Scientist: The target is the head-tail connector protein from Liquorilactobacillus.

Target sequence: MAVDTNTMVAELNLDDDEDNTALVASLILDSKSLILDSLGLKDDSTLSGNVLYDRCLKTVVTQFYYDRTLSTGLSAGTMLMLIHLKAQVLPDATN

Starting antibody Fv, with the heavy chain (HC) and light chain (LC) each numbered sequentially: VH: QVQLQQPGAEVVKPGASVRLSCKASGYTSTFSIFNWVKQRPGQGLEWIGNISPSYGIANHNEKFKSKATLTADTSSSTAYMQLSSLTSDDSAVYYCARSNRLLGYAEYWGQGTTLTVSS VL: DVQMTQSPASLSVSVGETVTITCRASENLEDLLAWYQQKQGKSPQLLVYAADMLEAGVPSRFSGSGSGTQYSLKINSLQSEDFGSYYCQHMTYGSATFGSGTKLEIK

The two are predicted to dock like this:
Amino acid sequence: MAVDTNTMVAELNLDDDEDNTALVASLILDSKSLILDSLGLKDDSTLSGNVLYDRCLKTVVTQFYYDRTLSTGLSAGTMLMLIHLKAQVLPDATN
Amino acid sequence: QVQLQQPGAEVVKPGASVRLSCKASGYTSTFSIFNWVKQRPGQGLEWIGNISPSYGIANHNEKFKSKATLTADTSSSTAYMQLSSLTSDDSAVYYCARSNRLLGYAEYWGQGTTLTVSS
Amino acid sequence: DVQMTQSPASLSVSVGETVTITCRASENLEDLLAWYQQKQGKSPQLLVYAADMLEAGVPSRFSGSGSGTQYSLKINSLQSEDFGSYYCQHMTYGSATFGSGTKLEIK
């Protein structure tokens, strides 16, 4: 399931109003930018339908909502998901 | 291809300060993290700290918090480490290494700067 | 604060032998463990990340394994270019710790 503003407003248990919608839309854009940079990609066009990407994106958006500076960083589970996602999108290694 | 350029050597006197530089070239990102690593002759690797140039956030190994000051210049893609109150214990090779803010492991390493603190 | 101890501290081996180096941590690393190779006079190079993921360009004779507090790097059929020092590293957001190191020497 693709991550969009309405889905995340519901996931975060927020009122569906103009301020919350604008905040969540901004958080989605910031989270995408951060993930794509980690993957070395310019956009997410090659990640359409990727369940691991959608899961990573939801998690990063959620962390940004509760901690805008990511001062405590990502959980180990989120970091491992991103590492495995990066392995999926990179050219094959020697193995 | 990312390359990290460091000066090869620096010689300084005890009690002085020095500022080491690490310039990134090639593919760079606003989410890059510059790490600093110390290695004394014949010894292992010791993490000093890191800095995120885009956010201005630095983290230190507690051992180095009063010794090292980390700064960065995003416009030139250059990270800096200032070492203060130098002693012979500070004589070492200092590596910079680039990691990503989310992933943490260091994919790219500079060639290191050999710092000699000598009277 | 995570403390990590590698064993053995040094090892003398011949080309063609199989080597296992271990890294033991004071706490669960949750697979956030990397291995680096450092040849004499050179900077470190990444071999393995996330405990068992091989970095691009690294020969398949290298493999990583382990979980929790104990991790291993295995080198099958050692080659002459594999001699040098090996370090494990635990990494988190904003922090990193290197293991004590293992020096691999020609017998």
């Amino acid at each position: 399931m693709a991550v969009d503003t309405n889905t995340m407003v519901a996931e975060l248990n927020l009122d569906d109003d103009e301020d919350n919608t604008a905040l969540v839309a901004s958080l989605i854009l910031d989270s995408k930018s951060l993930i794509l940079d980690s993957l070395g990609l310019k956009d997410d066009s090659t990640l359409s339908g990727n369940v691991l990407y959608d899961r990573c994106l939801k998690t990063v958006v959620t962390q940004f909502y509760y901690d805008r500076t990511l001062s405590t960083g990502l959980s180990a589970g989120t970091m491992l998901m991103l590492i495995h996602l990066k392995a999926q999108v990179l050219p094959d290694a020697t193995n | 291809q990312v390359q990290l350029q460091q000066p090869g050597a620096e010689v300084v006197k005890p009690g002085a300060s020095v500022r080491l530089s690490c310039k990134a070239s090639g593919y760079t990102s606003t989410f890059s993290i510059f790490n600093w690593v110390k290695q004394r002759p014949g010894q292992g690797l010791e993490w000093i700290g890191n800095i995120s140039p885009s956010y201005g956030i630095a983290n230190h190994n507690e051992k180095f918090k009063s010794k090292a000051t980390l700064t960065a210049d995003t416009s030139s893609s250059t990270a800096y480490m200032q070492l203060s109150s130098l002693t012979s214990d500070d004589s070492a090779v200092y590596y910079c290494a680039r990691s990503n803010r989310l992933l943490g492991y260091a994919e790219y390493w500079g060639q290191g700067t050999t710092l000699t603190v000598s009277s | 604060d995570v403390q990590m101890t590698q064993s053995p501290a040094s090892l003398s081996v011949s080309v063609g032998e199989t080597v296992t180096i271990t890294c033991r941590a004071s706490e669960n690393l949750e697979d956030l463990l990397a291995w680096y190779q450092q040849k004499q006079g050179k900077s470190p190079q990444l071999l393995v990340y996330a405990a068992d993921m091989l970095e691009a360009g690294v020969p398949s004779r290298f493999s990583g394994s382990g979980s929790g507090t104990q991790y291993s790097l295995k080198i099958n059929s050692l080659q002459s270019e594999d001699f040098g020092s090996y370090y494990c590293q635990h990494m988190t957001y904003g922090s990193a710790t290197f293991g004590s190191g293992t020096k691999l020497e020609i017998k």

Colleague: All structures and binding outcomes here are computed from models of the interface, not measured.

Scientist: What does HC L103->K do in CDR-H3?

Colleague: It is predicted to bind worse than the starting design. The leucine lies against the target's L82, I83 and K86, and the lysine candidate has no reliable pose. A positive charge probably fits poorly among greasy side chains and beside another lysine.

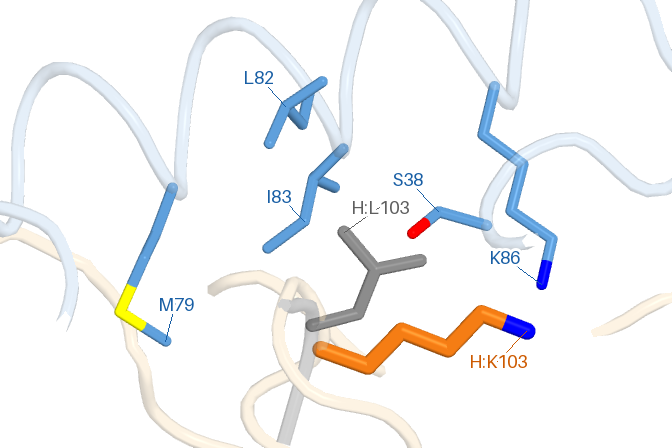
HC L103->K is overlaid on the earlier pose near target L82, I83 and K86, with the old side chain gray, the new one orange and target residues blue. In every panel, a dashed line is a polar contact in that particular model; only those that persist from model to model count as bonds in the text.

Scientist: And LC L32->S, in CDR-L1?

Colleague: That mutation is predicted to be harmful. The leucine covers the target's A76, M79 and L80, a nonpolar stretch of helix. The model cannot place the serine candidate with confidence, plausibly because a small polar group leaves that patch uncovered.

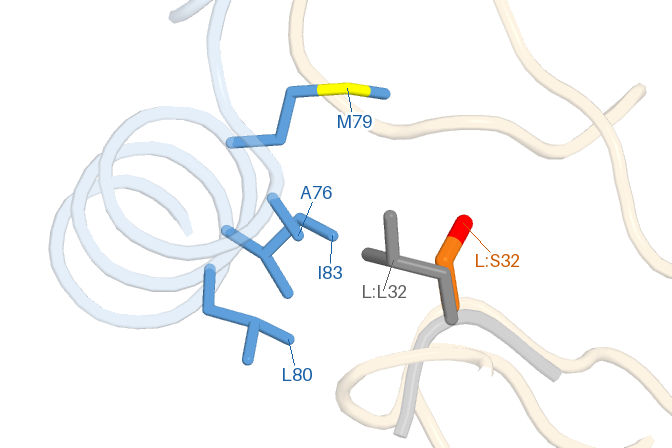
LC L32->S is overlaid on the earlier pose beside target A76, M79 and L80.

Scientist: How about HC L102->Y/LC A50->W?

Colleague: The pair is predicted to bind worse. HC L102 nestles among the target's L34, S38, L74 and L82, while LC A50, in CDR-L2, meets target I83. No dependable pose emerges with the aromatics. Either larger ring could crowd its site, and their effects cannot be separated.

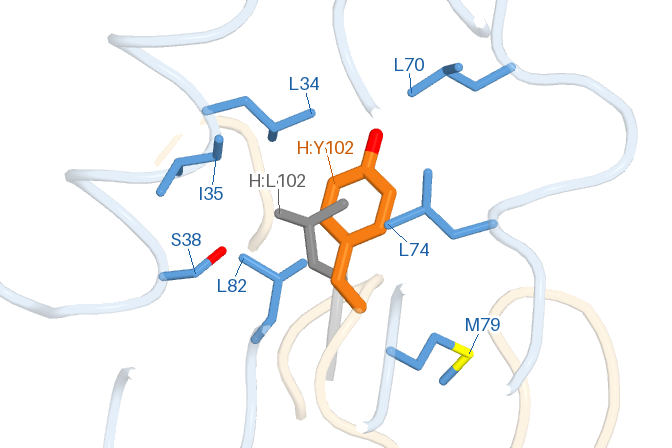
HC L102->Y is overlaid on the earlier pose among target L34, S38, L74 and L82.

Scientist: What happens with HC Y105->H in CDR-H3?

Colleague: Worse binding is predicted. The tyrosine rests on target I83, and with histidine the binding pose is uncertain. A smaller, more polar ring may be a poorer partner for that hydrophobic side chain.

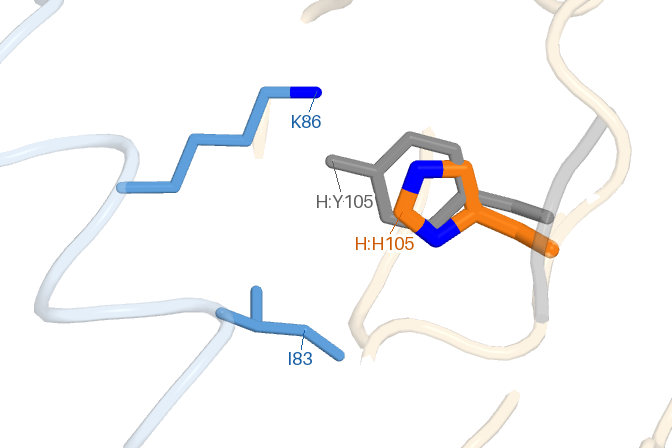
HC Y105->H is shown with target I83 and K86.

Scientist: What about HC F31->R in CDR-H1?

Colleague: This candidate is predicted to bind better and becomes the current lead. The phenylalanine lies along the target's S33, L34 and D37. Arginine gives up the D37 contact, still leans on S33 and L34, and adds a hydrogen bond to S33. Elsewhere, HC Y55 gains contact with target F64, and HC R101 with target L34. A long side chain with a polar tip seems to suit this partly polar helix face.

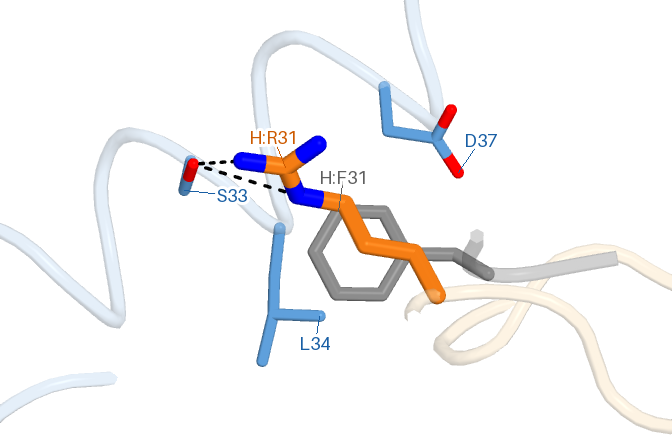
HC F31->R is shown beside target S33, L34 and D37.

Scientist: With that carried forward, how does HC R101->F/LC L32->V fare?

Colleague: It is predicted to bind worse than the current lead. In CDR-H3, phenylalanine keeps the arginine's contact with target L34 but cannot make its hydrogen bond to the backbone of target T69. The shorter valine holds on to target M79 while losing A76 and L80.

The pose also shifts. HC R31 trades its bond to target S33 for contact with D30, and LC Y93 bonds to the backbone of target L74, but HC Y105 and HC E107 lose their polar links to target K86. Either mutation could be responsible.

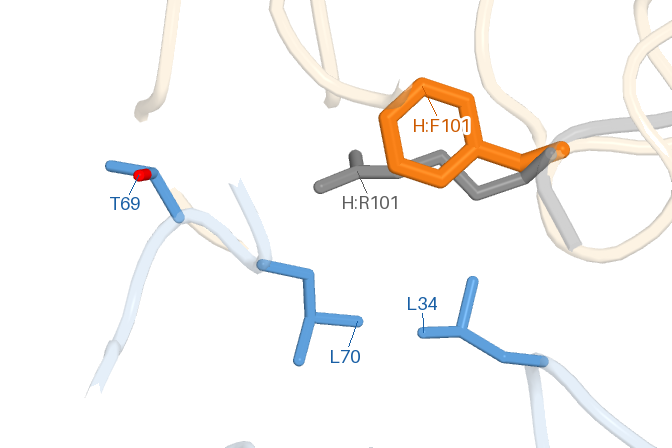
HC R101->F is shown with target L34, T69 and L70.

Scientist: And HC I57->D/LC L32->Q?

Colleague: Together they are predicted to be harmful, and the pose is unresolved. HC I57, in CDR-H2, sits against the target's loop residues T69 and S71, and LC L32 against target A76, M79 and L80. Both swaps replace hydrocarbon with polar groups. The result is consistent with that helical patch preferring leucine, though the aspartate may contribute.

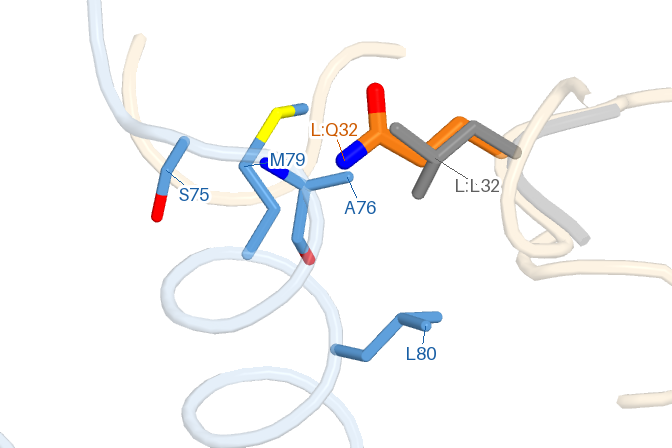
LC L32->Q is overlaid on the earlier pose near target A76, M79 and L80.

Scientist: What does LC Y93->L do in CDR-L3?

Colleague: It is predicted to be harmless but brings no gain, so the tyrosine stays. Tyrosine touches the target's S71 and G73, whereas leucine reaches only G73. Meanwhile HC R101 picks up a hydrogen bond to the backbone of target L70. The aromatic ring appears dispensable against this loop.

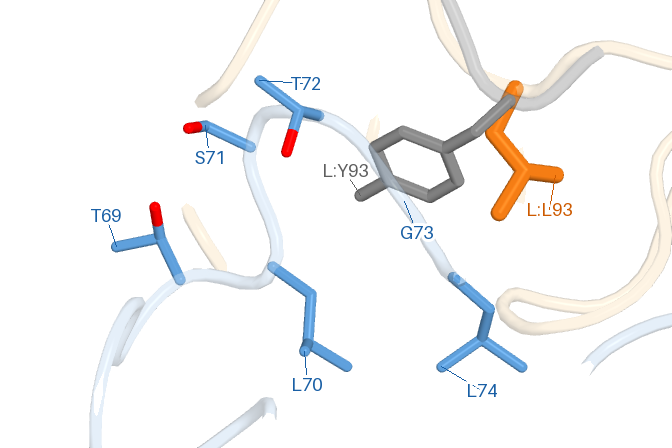
LC Y93->L is shown along the target loop from T69 to L74.

Scientist: How about HC L103->G/LC E30->D?

Colleague: That candidate is predicted to bind far worse and has no trustworthy pose. In the current lead, HC L103 contacts target L82 and I83, and LC E30, in CDR-L1, contacts target A76. Glycine removes a hydrophobic side chain and loosens the backbone, while aspartate only shortens an acid. I suspect the glycine, but the pair does not isolate it.

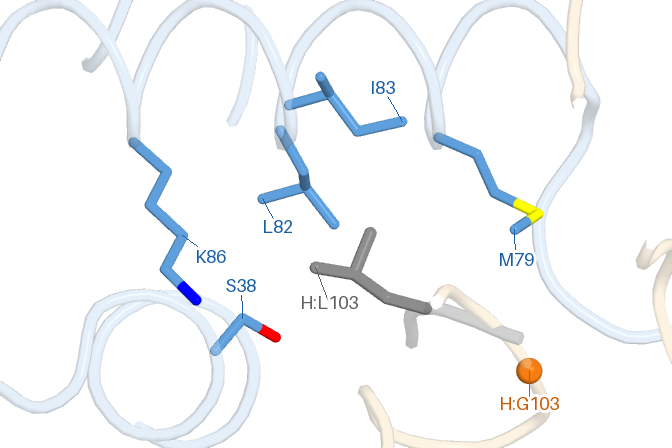
HC L103->G is shown with target M79, L82, I83 and K86.

Scientist: What comes of HC Y27->R/HC L102->V?

Colleague: The pair is predicted to be very harmful. HC Y27, in CDR-H1, only grazes target D37, while HC L102 fills a hydrophobic pocket lined by the target's L34, I35, L74 and L82. The model finds no convincing placement afterward. Valine may be too short for the pocket, although the arginine could also matter.

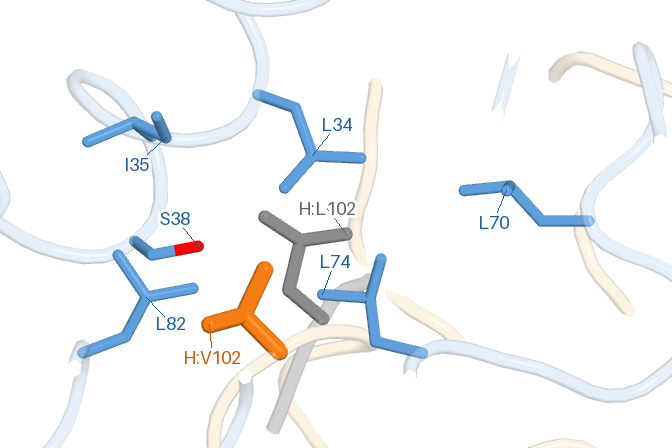
HC L102->V is shown among target L34, I35, L74 and L82.

Scientist: And HC I57->F?

Colleague: Predicted binding is about the same, and the current lead stands. The isoleucine's contacts with target T69 and S71 disappear, and phenylalanine makes no lasting ones. HC R101 gains contact with target L70, while HC L103 loses target I83. The isoleucine's packing seems to count for little.

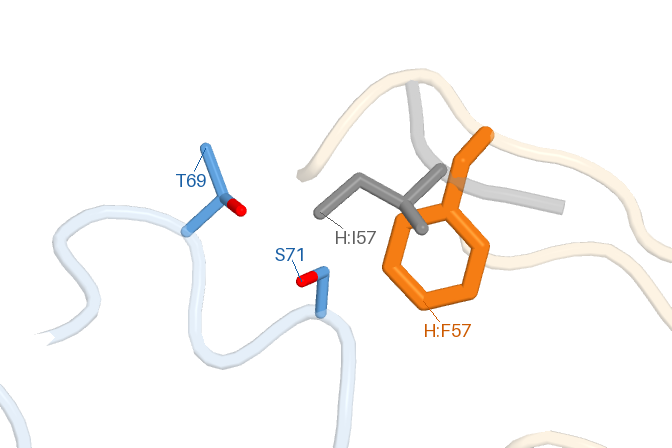
HC I57->F is shown near target T69 and S71.

Scientist: What about HC N100->S/HC G104->P, both in CDR-H3?

Colleague: This candidate is predicted to bind far better and takes over as the current lead. Serine preserves the asparagine's packing and hydrogen bond with target S38. Where glycine hardly reaches target M79, proline sits against it. Proline also restricts the backbone, which may hold the neighboring HC L102 and HC L103 in their binding shape. That is an inference, and neither mutation can be credited alone.

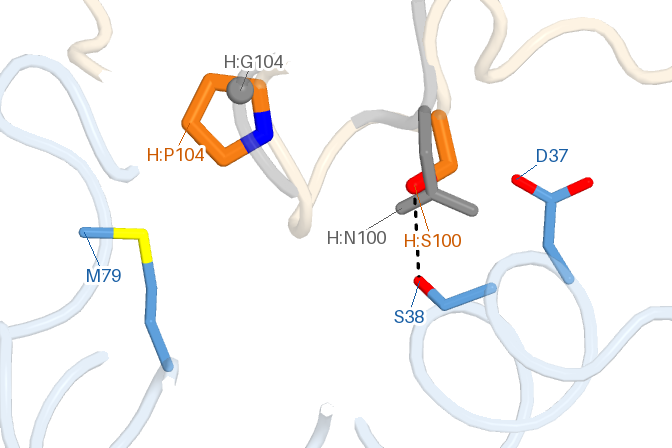
HC N100->S/HC G104->P is shown with target D37, S38 and M79.

Scientist: Keeping both, what does HC Y55->F do in CDR-H2?

Colleague: It is predicted to be neutral and is not kept. The tyrosine only brushes the target's L34, F64, R68 and T69, and phenylalanine just skims T69. HC S29 also loses its hydrogen bond to target D37. Such light contact suggests that the hydroxyl contributes little.

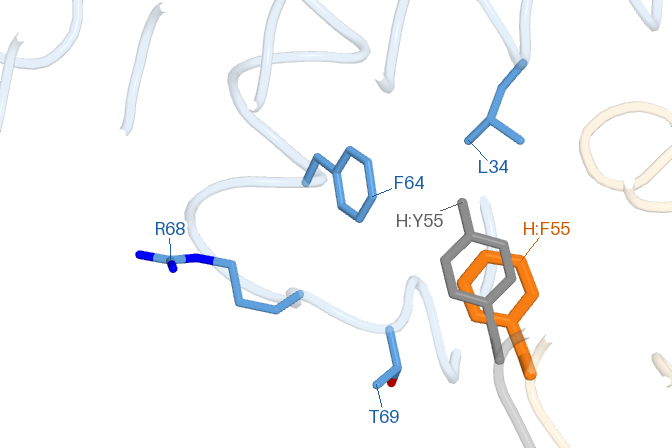
HC Y55->F is shown near target L34, F64, R68 and T69.

Scientist: And HC E107->L, in CDR-H3?

Colleague: The mutation is predicted to be harmless, with no advantage, so glutamate remains. Its salt bridge with target K86 is lost, and leucine finds no stable partner. Charge pairs exposed to water often contribute little, which may be the case here.

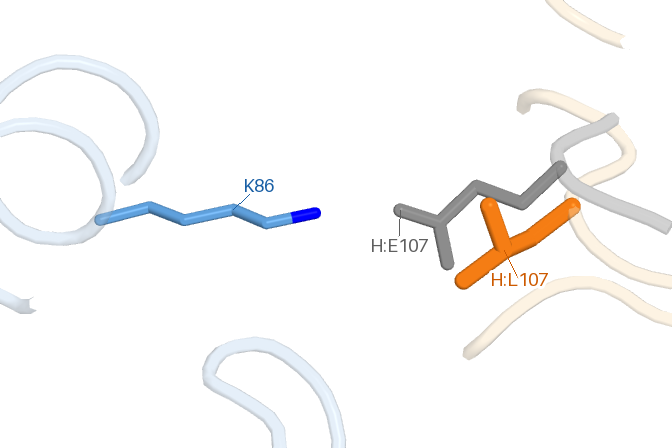
HC E107->L is shown beside target K86.

Scientist: How does HC L102->D/HC Y105->I turn out?

Colleague: Far worse binding is predicted, with no settled pose. Aspartate would put a charge where leucine sits among the target's L34, I35, L74 and L82, and isoleucine cannot make the tyrosine's hydrogen bond to target K86. Burying an acid is the likelier problem, though the two mutations are not separated.

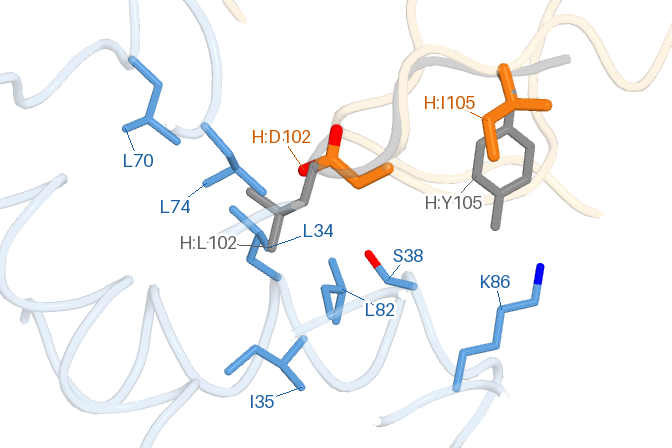
HC L102->D/HC Y105->I is shown with target L34, I35, L74, L82 and K86.

Scientist: What about HC Y105->L/LC M53->Y?

Colleague: The pair is predicted to be helpful, making it the current lead. Leucine gives up the hydrogen bond to target K86 and stays only faintly in touch with it. In CDR-L2, the methionine scarcely meets target I83 and A87, whereas tyrosine lies across I83, H84 and A87 and hydrogen-bonds to H84. HC S100 also gains contact with target D37, and the framework residue LC Y49 with target K86. The new ring covering that helix is a plausible source of the gain, but the leucine may share in it.

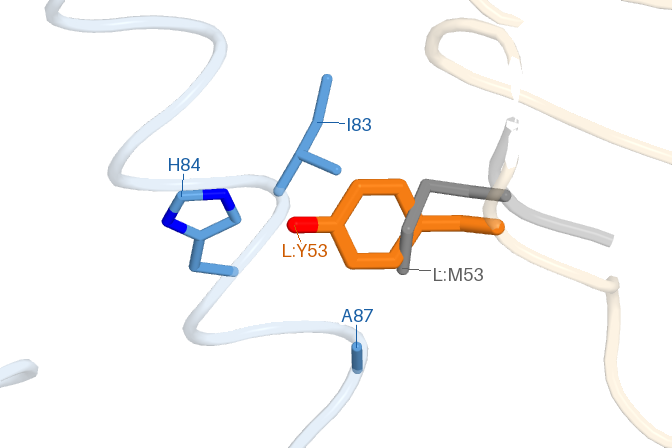
LC M53->Y is shown against target I83, H84 and A87.

Scientist: On this background, what does HC Y55->F do?

Colleague: It is predicted to bind about as well as the current lead and is not adopted. Here tyrosine contacts target T69, and phenylalanine contacts both T69 and F64. The added contact brings no predicted benefit, again suggesting that either ring will do.

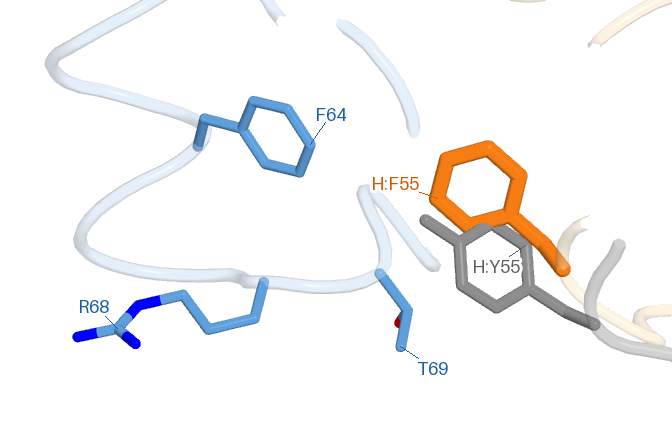
HC Y55->F is shown with target F64, R68 and T69.

Scientist: Which design is best overall?

Colleague: The one carrying HC F31->R/HC N100->S/HC G104->P/HC Y105->L/LC M53->Y. It is predicted to bind far better than the starting design, with a confidently modelled interface.

Its sequence: VH: QVQLQQPGAEVVKPGASVRLSCKASGYTSTRSIFNWVKQRPGQGLEWIGNISPSYGIANHNEKFKSKATLTADTSSSTAYMQLSSLTSDDSAVYYCARSSRLLPLAEYWGQGTTLTVSS VL: DVQMTQSPASLSVSVGETVTITCRASENLEDLLAWYQQKQGKSPQLLVYAADYLEAGVPSRFSGSGSGTQYSLKINSLQSEDFGSYYCQHMTYGSATFGSGTKLEIK

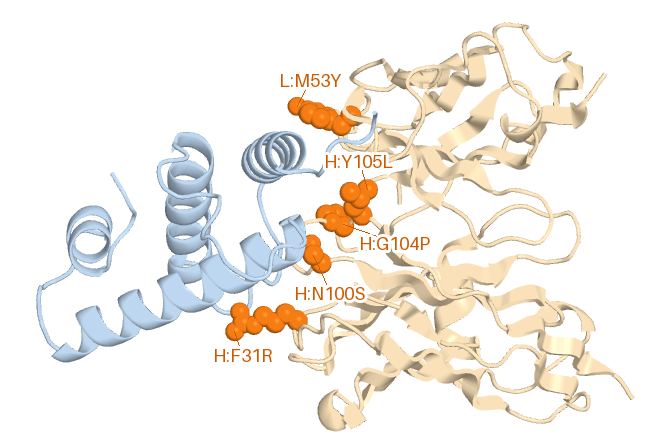
The final complex is shown with the target pale blue, the binder pale orange and the side chains that differ from the start as orange spheres.

Scientist: So what does this target want from a binder?

Colleague: The predictions favor a hydrophobic center of well-fitted side chains. Leucine at HC 102 fills the pocket of target L34, I35, V60, L74 and L82. Leucine at HC 103 meets target L82 and I83, and leucine at LC 32 covers target A76, M79 and L80. Proline at HC 104 rests on target M79, in combination with serine at HC 100 bonding to target S38.

Around that center, they favor side chains that both pack and make polar bonds. Arginine at HC 31 lies on target L34 and, in the final model, forms a salt bridge with target D30. Arginine at HC 101 bonds to the backbone of target T69 and L70. Tyrosine at LC 53, paired with leucine at HC 105, covers target I83 and A87 and bonds to H84. There is more latitude at HC 55, HC 57, HC 107 and LC 93, where the single swaps are predicted to be neutral.

The predictions argue against histidine at HC 105 and against charged, polar, shorter or bulkier replacements for the central leucines, although much of that evidence comes from paired mutations.